Interviewer: The target is the UPF0033 domain-containing protein from a Poribacteria bacterium.

Target sequence: MRIKQEEEEESRRKTRRSRPARKPKVVKETKPVEEIVDSLDLKGVACPFNYVQAKVRLETMDIGQLLEVTIDDGEPIENVPKSLTNDGHEIVDTKKVGKHYRLTVRKGE

Starting antibody Fv: VH: EVQLVESGGGLVKPGGSLKLSCAASGFTISDYFMSWVRQTPEKRLEWVAMISQSGGSTYYPDSVKGRFTISRDNAKNTLYLQMSSLRSEDTAMYYCARFEILGTQDYWGQGTLVTVSA VL: DIQMTQSPASQSASLGESVTITCLASQTIRTALAWYQQKPGKSPQLLIYAANKLVDGVPSRFSGSGSGTKFSFKISSLQAEDFVSYYCQQLLQPPLTFGGGTKLEIK

Modelled complex:
Amino acid sequence: MRIKQEEEEESRRKTRRSRPARKPKVVKETKPVEEIVDSLDLKGVACPFNYVQAKVRLETMDIGQLLEVTIDDGEPIENVPKSLTNDGHEIVDTKKVGKHYRLTVRKGE
Amino acid sequence: EVQLVESGGGLVKPGGSLKLSCAASGFTISDYFMSWVRQTPEKRLEWVAMISQSGGSTYYPDSVKGRFTISRDNAKNTLYLQMSSLRSEDTAMYYCARFEILGTQDYWGQGTLVTVSA
Amino acid sequence: DIQMTQSPASQSASLGESVTITCLASQTIRTALAWYQQKPGKSPQLLIYAANKLVDGVPSRFSGSGSGTKFSFKISSLQAEDFVSYYCQQLLQPPLTFGGGTKLEIK
Repeated sequence: MRIKQEEEEESRRKTRRSRPARKPKVVKETKPVEEIVDSLDLKGVACPFNYVQAKVRLETMDIGQLLEVTIDDGEPIENVPKSLTNDGHEIVDTKKVGKHYRLTVRKGE
Repeated sequence: EVQLVESGGGLVKPGGSLKLSCAASGFTISDYFMSWVRQTPEKRLEWVAMISQSGGSTYYPDSVKGRFTISRDNAKNTLYLQMSSLRSEDTAMYYCARFEILGTQDYWGQGTLVTVSA
Repeated sequence: DIQMTQSPASQSASLGESVTITCLASQTIRTALAWYQQKPGKSPQLLIYAANKLVDGVPSRFSGSGSGTKFSFKISSLQAEDFVSYYCQQLLQPPLTFGGGTKLEIK
């Protein structure tokens, strides 16, 4: 499965409007926390559509957040982790659960 | 300079068989999922098959499952659609298309006409 | 199966006007939606992917929006070459269903 890179290039080049200084929010000191913000059950979802669902969810997440994704053995486990890594995300854990796999994916830049 | 050229369409009687070919140039077919999409005389677009890069996985809607077989010969840079047990409702222009996930079917051929008529 | 209901089936408009075409999905497809243009006698051409991403080289008067179940495709400042047919397609899961199409005709 080969992913067209046009969307990623355009997103990186999307103009960031530099706004005049605003009153900063009072923010407590926080360190980035790796948290699982959602879990996608993609058992039975064929390639490449399992990847599509994961990608569109990841696009709404903050960098460093974690997404759990459950996929089937076979083409899904062979292709989905590779495709997500090619997008710049990180597969931080892979567990075999019965006849399927649970991935933990860190949103990358 | 990506090109996809379908061939093998024609007139066939109900219950007959036909094999379509799609010759690709300007890119390496083995890097992509490939698909067949048909357009009926009423201008409806219907996806009818998809195949993984290696050919290890194939996908069909219920309307053609068991009657149509998508295949590829990566060494010849060519995609195929074997159609059997053809019905009048299979009459359509058949396009092959490169399937780019977020770009969808980003390149299409010009089509080959299949007419199923008694 | 995910049903895609595209409206209107046909639309008349004048040069320079704007038009909006809508696709409704029977269940959420998140942003997995594409828009195609088809000129008479030609195969469809991809204009927009991922609901709102414009293919390089497509004029900026074309735009897409929406997520979930409701999606819109807009052409601003219609040009003569825009009076052709348009289709949406959902790509979240098989079968990869298309909308029924919209034929855009010049008044």

Designer: Every structure and every effect of a change is inferred by computation, not measured.

Interviewer: Numbering each chain sequentially, is heavy-chain Phe99→Tyr/Ile101→Thr predicted to improve binding?

Designer: It comes out neither better nor worse. Both positions go from grazing the target to resting on it, Tyr99 on target Phe49 and Thr101 on target Ile3, Lys4 and Gln5. The pose moves, but the added contact brings no gain, so the start remains the running best.

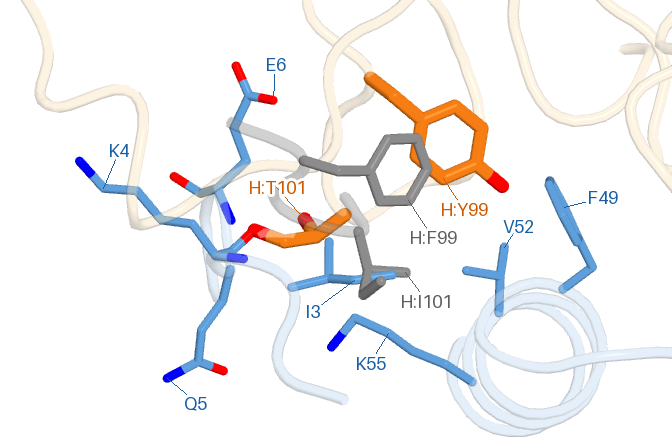
Heavy-chain Phe99→Tyr/Ile101→Thr near target Ile3, Lys4, Gln5 and Phe49, with old side chains gray, new ones orange and target residues blue. The close-ups each come from a single predicted structure, whose polar contacts are dashed; some don't hold up in repeat predictions, and the text doesn't count them.

Interviewer: What affinity change is expected from heavy-chain Asp31→Thr with light-chain Lys53→Gly?

Designer: A decrease, with no reliable pose, so both are dropped. Asp31 only brushes target Arg2, and Lys53 has no steady partner. Each change removes a charge, but the contacts leave the loss unexplained.

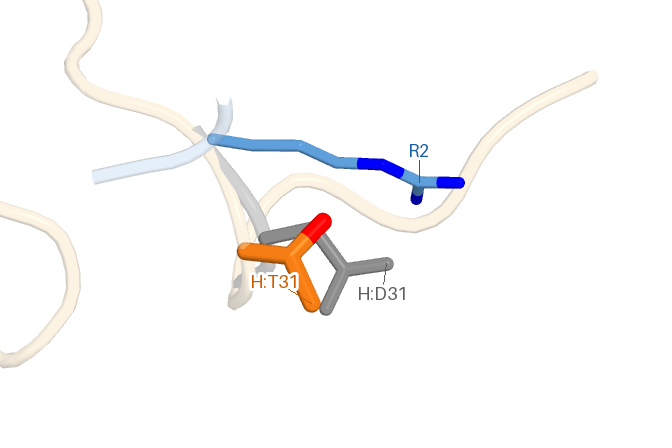
Heavy-chain Asp31→Thr near target Arg2, overlaid on the earlier pose.

Interviewer: Is heavy-chain Asp106→Lys/Tyr107→Asp modelled as beneficial, detrimental or neutral?

Designer: Detrimental, and it is discarded. Neither original residue consistently touches the target, and the variant cannot be placed confidently. Altering charges at the base of CDR-H3 may unsettle that loop.

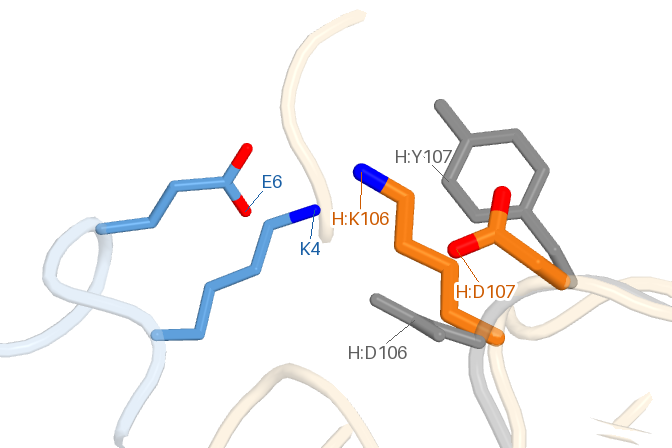
Heavy-chain Asp106→Lys/Tyr107→Asp near target Lys4 and Glu6, overlaid on the earlier pose.

Interviewer: How do heavy-chain Glu100→Leu and light-chain Leu92→Phe affect the computed favourability of binding?

Designer: It is essentially unaffected, so the start stays. As the pose shifts, position 100 trades target Ile3 for Gln5. Phe92 keeps leucine's contact with target Gln53, hydrogen-bonds to it through its own backbone and reaches target Val56. Light-chain Arg30 gains a salt bridge to target Asp38, yet there is no net benefit.

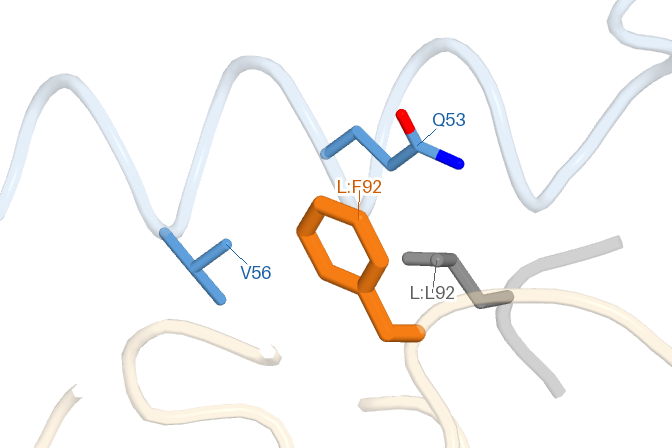
Light-chain Leu92→Phe beside target Gln53 and Val56.

Interviewer: Does heavy-chain Phe33→Tyr/Leu102→Phe improve predicted binding?

Designer: Yes, and it becomes the running best. In a shifted pose, Tyr33 in CDR-H1 keeps target Pro48 but leaves Met1. In CDR-H3, Leu102 touches only target Lys55, whereas Phe102 spans Lys55, Val56 and Glu59. The ring plausibly covers more of that helix, though the changes share the credit. Light-chain Arg30 again pairs with target Asp38.

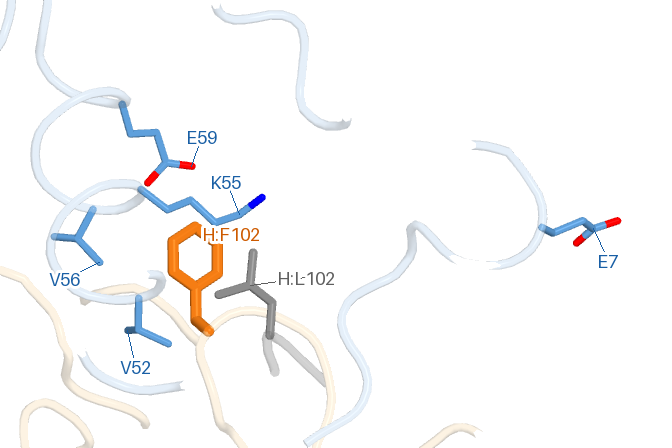
Heavy-chain Leu102→Phe beside target Lys55, Val56 and Glu59.

Interviewer: What is expected of affinity with heavy-chain Ile101→Pro and light-chain Leu92→Phe/Gln93→Asn?

Designer: An increase, and all three carry forward. Ile101 has no steady contact by now, but Pro101 meets target Val52 and may stiffen the loop. In CDR-L3, Phe92 again adds target Val56 and a backbone hydrogen bond to target Gln53. Position 93 goes from skimming target Phe49 to hydrogen-bonding with Gln53. No change is isolated, and Phe92 brought no gain in its earlier pairing.

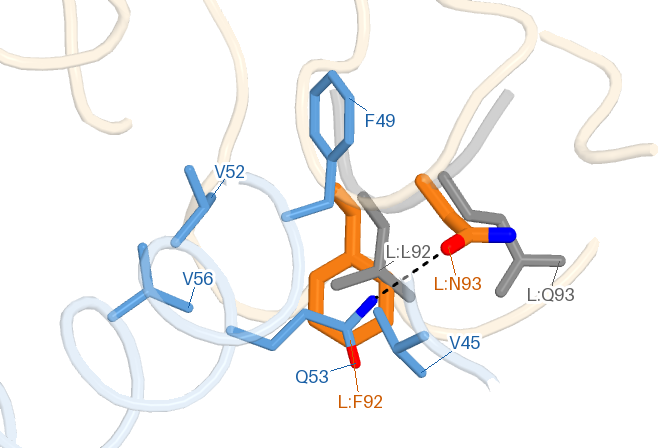
Light-chain Leu92→Phe/Gln93→Asn beside target Phe49, Gln53 and Val56.

Interviewer: Which predicted label fits heavy-chain Tyr59→Trp with light-chain Arg30→Lys?

Designer: Strongly detrimental, so neither is kept. Tyr59 hydrogen-bonds to the backbone of target Cys47. Arg30 bridges to target Asp38 and lies against Val56 and the like-charged Arg57. Tryptophan may be too bulky, or lysine too short, but with the pose uncertain these are guesses.

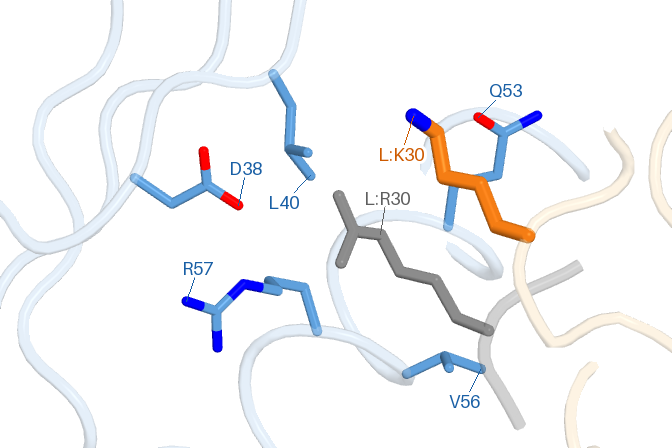
Light-chain Arg30→Lys near target Asp38, Val56 and Arg57.

Interviewer: What happens to modelled favourability with heavy-chain Tyr33→Gly and light-chain Ala50→Tyr?

Designer: It falls sharply, and the running best stands. Glycine gives up the ring's contact with target Pro48. Tyr50, unlike alanine, reaches target Lys55 and Val56, but heavy-chain Phe102 loses both, suggesting competition for one surface. The shifted pose gains hydrogen bonds to target Glu75 and loses the one to Cys47.

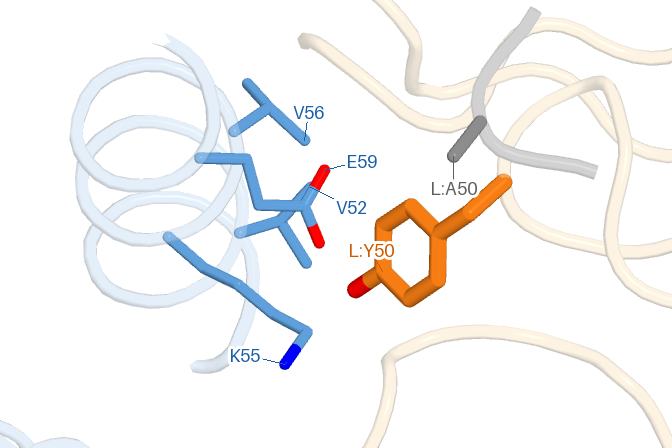
Light-chain Ala50→Tyr beside target Lys55 and Val56.

Interviewer: Are heavy-chain Tyr33→His and light-chain Asn93→Pro a predicted improvement?

Designer: No, a large regression without a trustworthy pose, so both go. Histidine offers target Pro48 a smaller, more polar ring, and proline cannot reproduce asparagine's hydrogen bond to target Gln53. Either could be responsible.

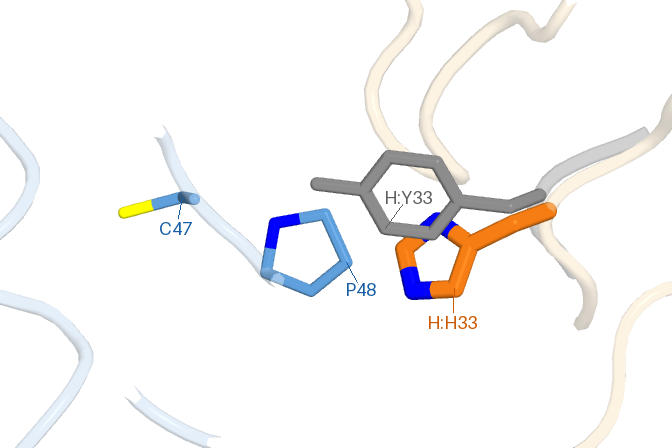
Heavy-chain Tyr33→His near target Cys47 and Pro48, overlaid on the earlier pose.

Interviewer: How should computed affinity move with heavy-chain Tyr33→Ile/Tyr59→Phe?

Designer: Steeply down, so the pair is dropped. Isoleucine has no flat face for target Pro48, and phenylalanine lacks the hydroxyl that presumably bonds to target Cys47. No dependable structure emerges to test either idea.

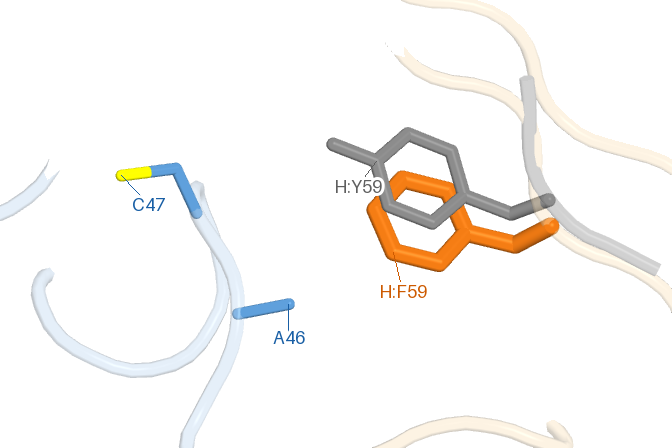
Heavy-chain Tyr59→Phe near target Ala46 and Cys47, overlaid on the earlier pose.

Interviewer: How do the predictions label heavy-chain Tyr33→Ala/Tyr59→Arg/Phe102→Lys?

Designer: Very detrimental, and it is set aside with its placement unresolved. Three rings go at once, from target Pro48, from Cys47, and from Val52, Lys55 and Val56. Lys102 would also bring positive charge toward target Lys55.

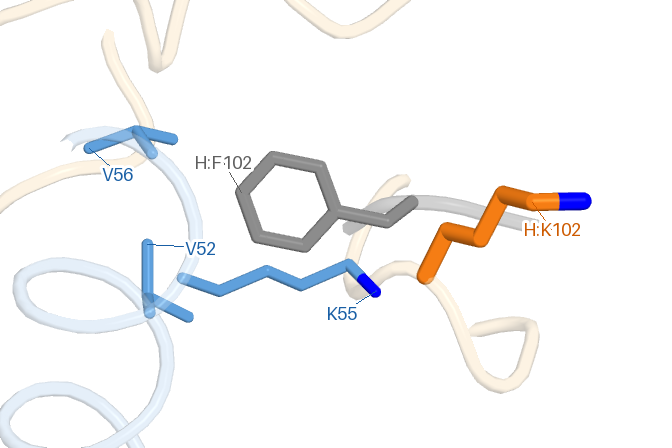
Heavy-chain Phe102→Lys near target Val52, Lys55 and Val56, overlaid on the earlier pose.

Interviewer: How does heavy-chain Tyr33→Trp/Tyr59→Asp affect predicted favourability?

Designer: It drops a long way, leaving the running best unchanged and no convincing pose. Tryptophan may crowd target Pro48, while aspartate is short and charged, probably a poor substitute for tyrosine beside target Cys47.

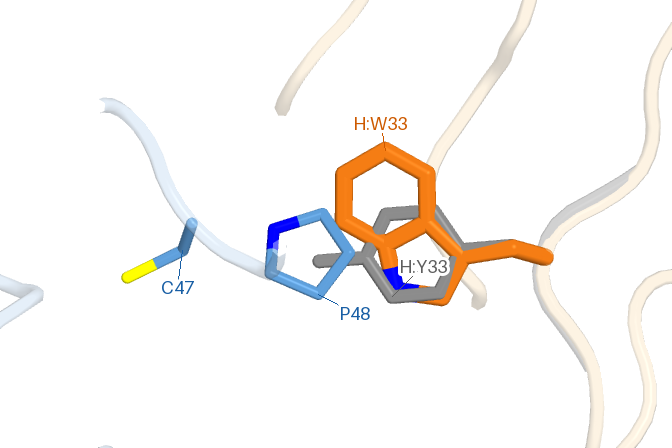
Heavy-chain Tyr33→Trp near target Cys47 and Pro48, overlaid on the earlier pose.

Interviewer: Do heavy-chain Gly55→Ser and light-chain Pro94→Leu improve modelled binding?

Designer: Yes, greatly, giving a new running best. Position 55 has no steady target contact either way. Leu94 touches target Phe49 as proline does, perhaps fitting better, though its effect is not isolated. Heavy-chain Tyr33, Pro101 and Phe102 gain target Cys47, Pro48 and Tyr51 respectively. Heavy-chain Tyr59 loses its hydrogen bond, and light-chain Arg30 and Lys53 lose salt bridges to target Asp38 and Glu59. Close nonpolar fit seems to outweigh those polar links.

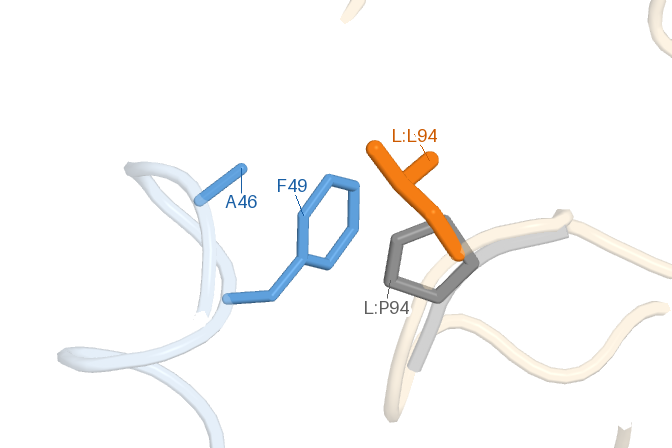
Light-chain Pro94→Leu beside target Ala46 and Phe49, with the old binder overlaid on the new pose.

Interviewer: What is the expected affinity change for heavy-chain Gly103→Ile with light-chain Arg30→Tyr?

Designer: None to speak of, so neither is adopted. Position 103 stays off the target. Tyr30 keeps target Val56 and Arg57, adds Thr60 and removes the like-charge pairing. But heavy-chain Pro101 and Phe102 lose target Val52, and Phe102 also loses Tyr51, so the effects may cancel.

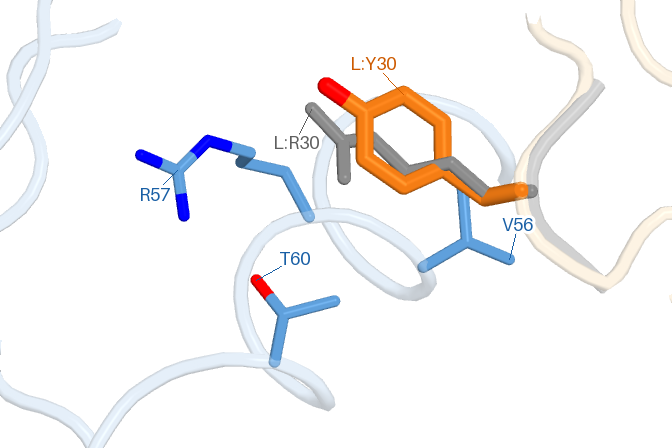
Light-chain Arg30→Tyr beside target Val56, Arg57 and Thr60.

Interviewer: What computed label suits heavy-chain Phe99→Tyr with light-chain Ala32→Gln?

Designer: Highly detrimental, with the pose in doubt, so both are dropped. Phe99 now nestles against target Pro48 and Phe49, and Ala32 just reaches target Val52 and Val56. Larger, more polar groups may not fit here. Tyr99 was tolerated in the first round, so either Gln32 or the changed surroundings may matter.

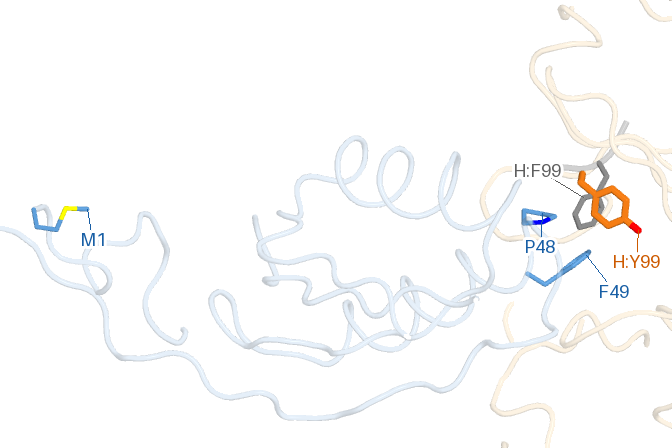
Heavy-chain Phe99→Tyr near target Pro48 and Phe49.

Interviewer: And the predicted favourability with heavy-chain Tyr32→Lys/Glu100→Asp?

Designer: It goes far down, and the running best holds. Neither position steadily touches the target before or after, so the effect looks indirect. The pose shifts and gains polar links to target Asp38, Gly44 and Glu75, but heavy-chain Tyr59 leaves target Ala46, and Pro101 leaves target Pro48 and Val52.

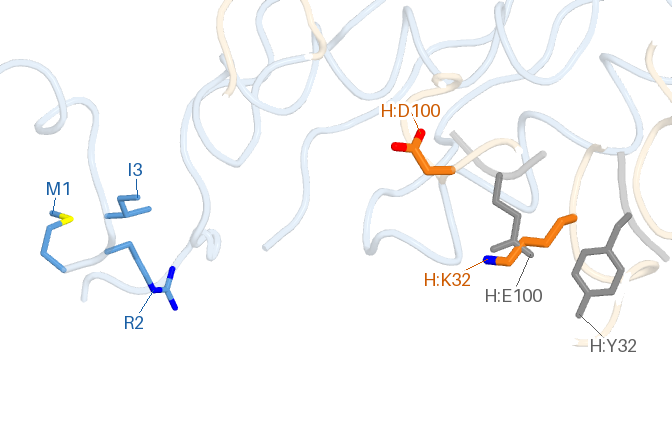
Heavy-chain Tyr32→Lys/Glu100→Asp near target Met1, Arg2 and Ile3.

Interviewer: Which design is best overall?

Designer: The one with heavy-chain Phe33→Tyr/Gly55→Ser/Ile101→Pro/Leu102→Phe and light-chain Leu92→Phe/Gln93→Asn/Pro94→Leu. It is predicted to bind far better than the start, with a confidently modelled interface.

Final sequence: VH: EVQLVESGGGLVKPGGSLKLSCAASGFTISDYYMSWVRQTPEKRLEWVAMISQSSGSTYYPDSVKGRFTISRDNAKNTLYLQMSSLRSEDTAMYYCARFEPFGTQDYWGQGTLVTVSA VL: DIQMTQSPASQSASLGESVTITCLASQTIRTALAWYQQKPGKSPQLLIYAANKLVDGVPSRFSGSGSGTKFSFKISSLQAEDFVSYYCQQLFNLPLTFGGGTKLEIK

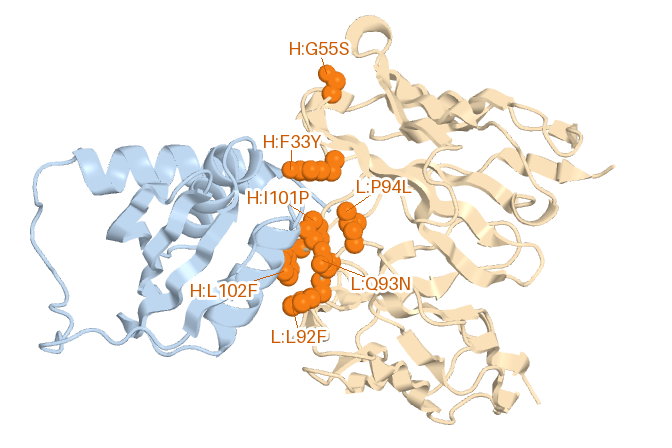
The final complex, with the target pale blue, the binder pale orange and changed side chains as orange spheres.

Interviewer: What does this target want from a binder?

Designer: The predictions favor nonpolar cover from the target's Ala46–Pro48 loop along the helix to Arg57. Target Phe49 takes hydrophobic side chains: heavy-chain Met50 and Phe99, and light-chain Leu94 and Leu96. The loop takes rings, with heavy-chain Tyr59 on Ala46 and Tyr33, Phe99 and Pro101 on Pro48. Along the helix, heavy-chain Phe102 covers target Tyr51, Val52, Lys55 and Val56, while light-chain Phe92 holds target Gln53 and Val56. Light-chain position 30 appears to accept arginine or tyrosine.

They disfavor replacing heavy-chain Tyr33 or Tyr59, crowding the surface under Phe102, and altering charges in nearby loop positions, although those changes always came with others. Extra salt bridges and hydrogen bonds do not appear to repay lost contact with the nonpolar patch.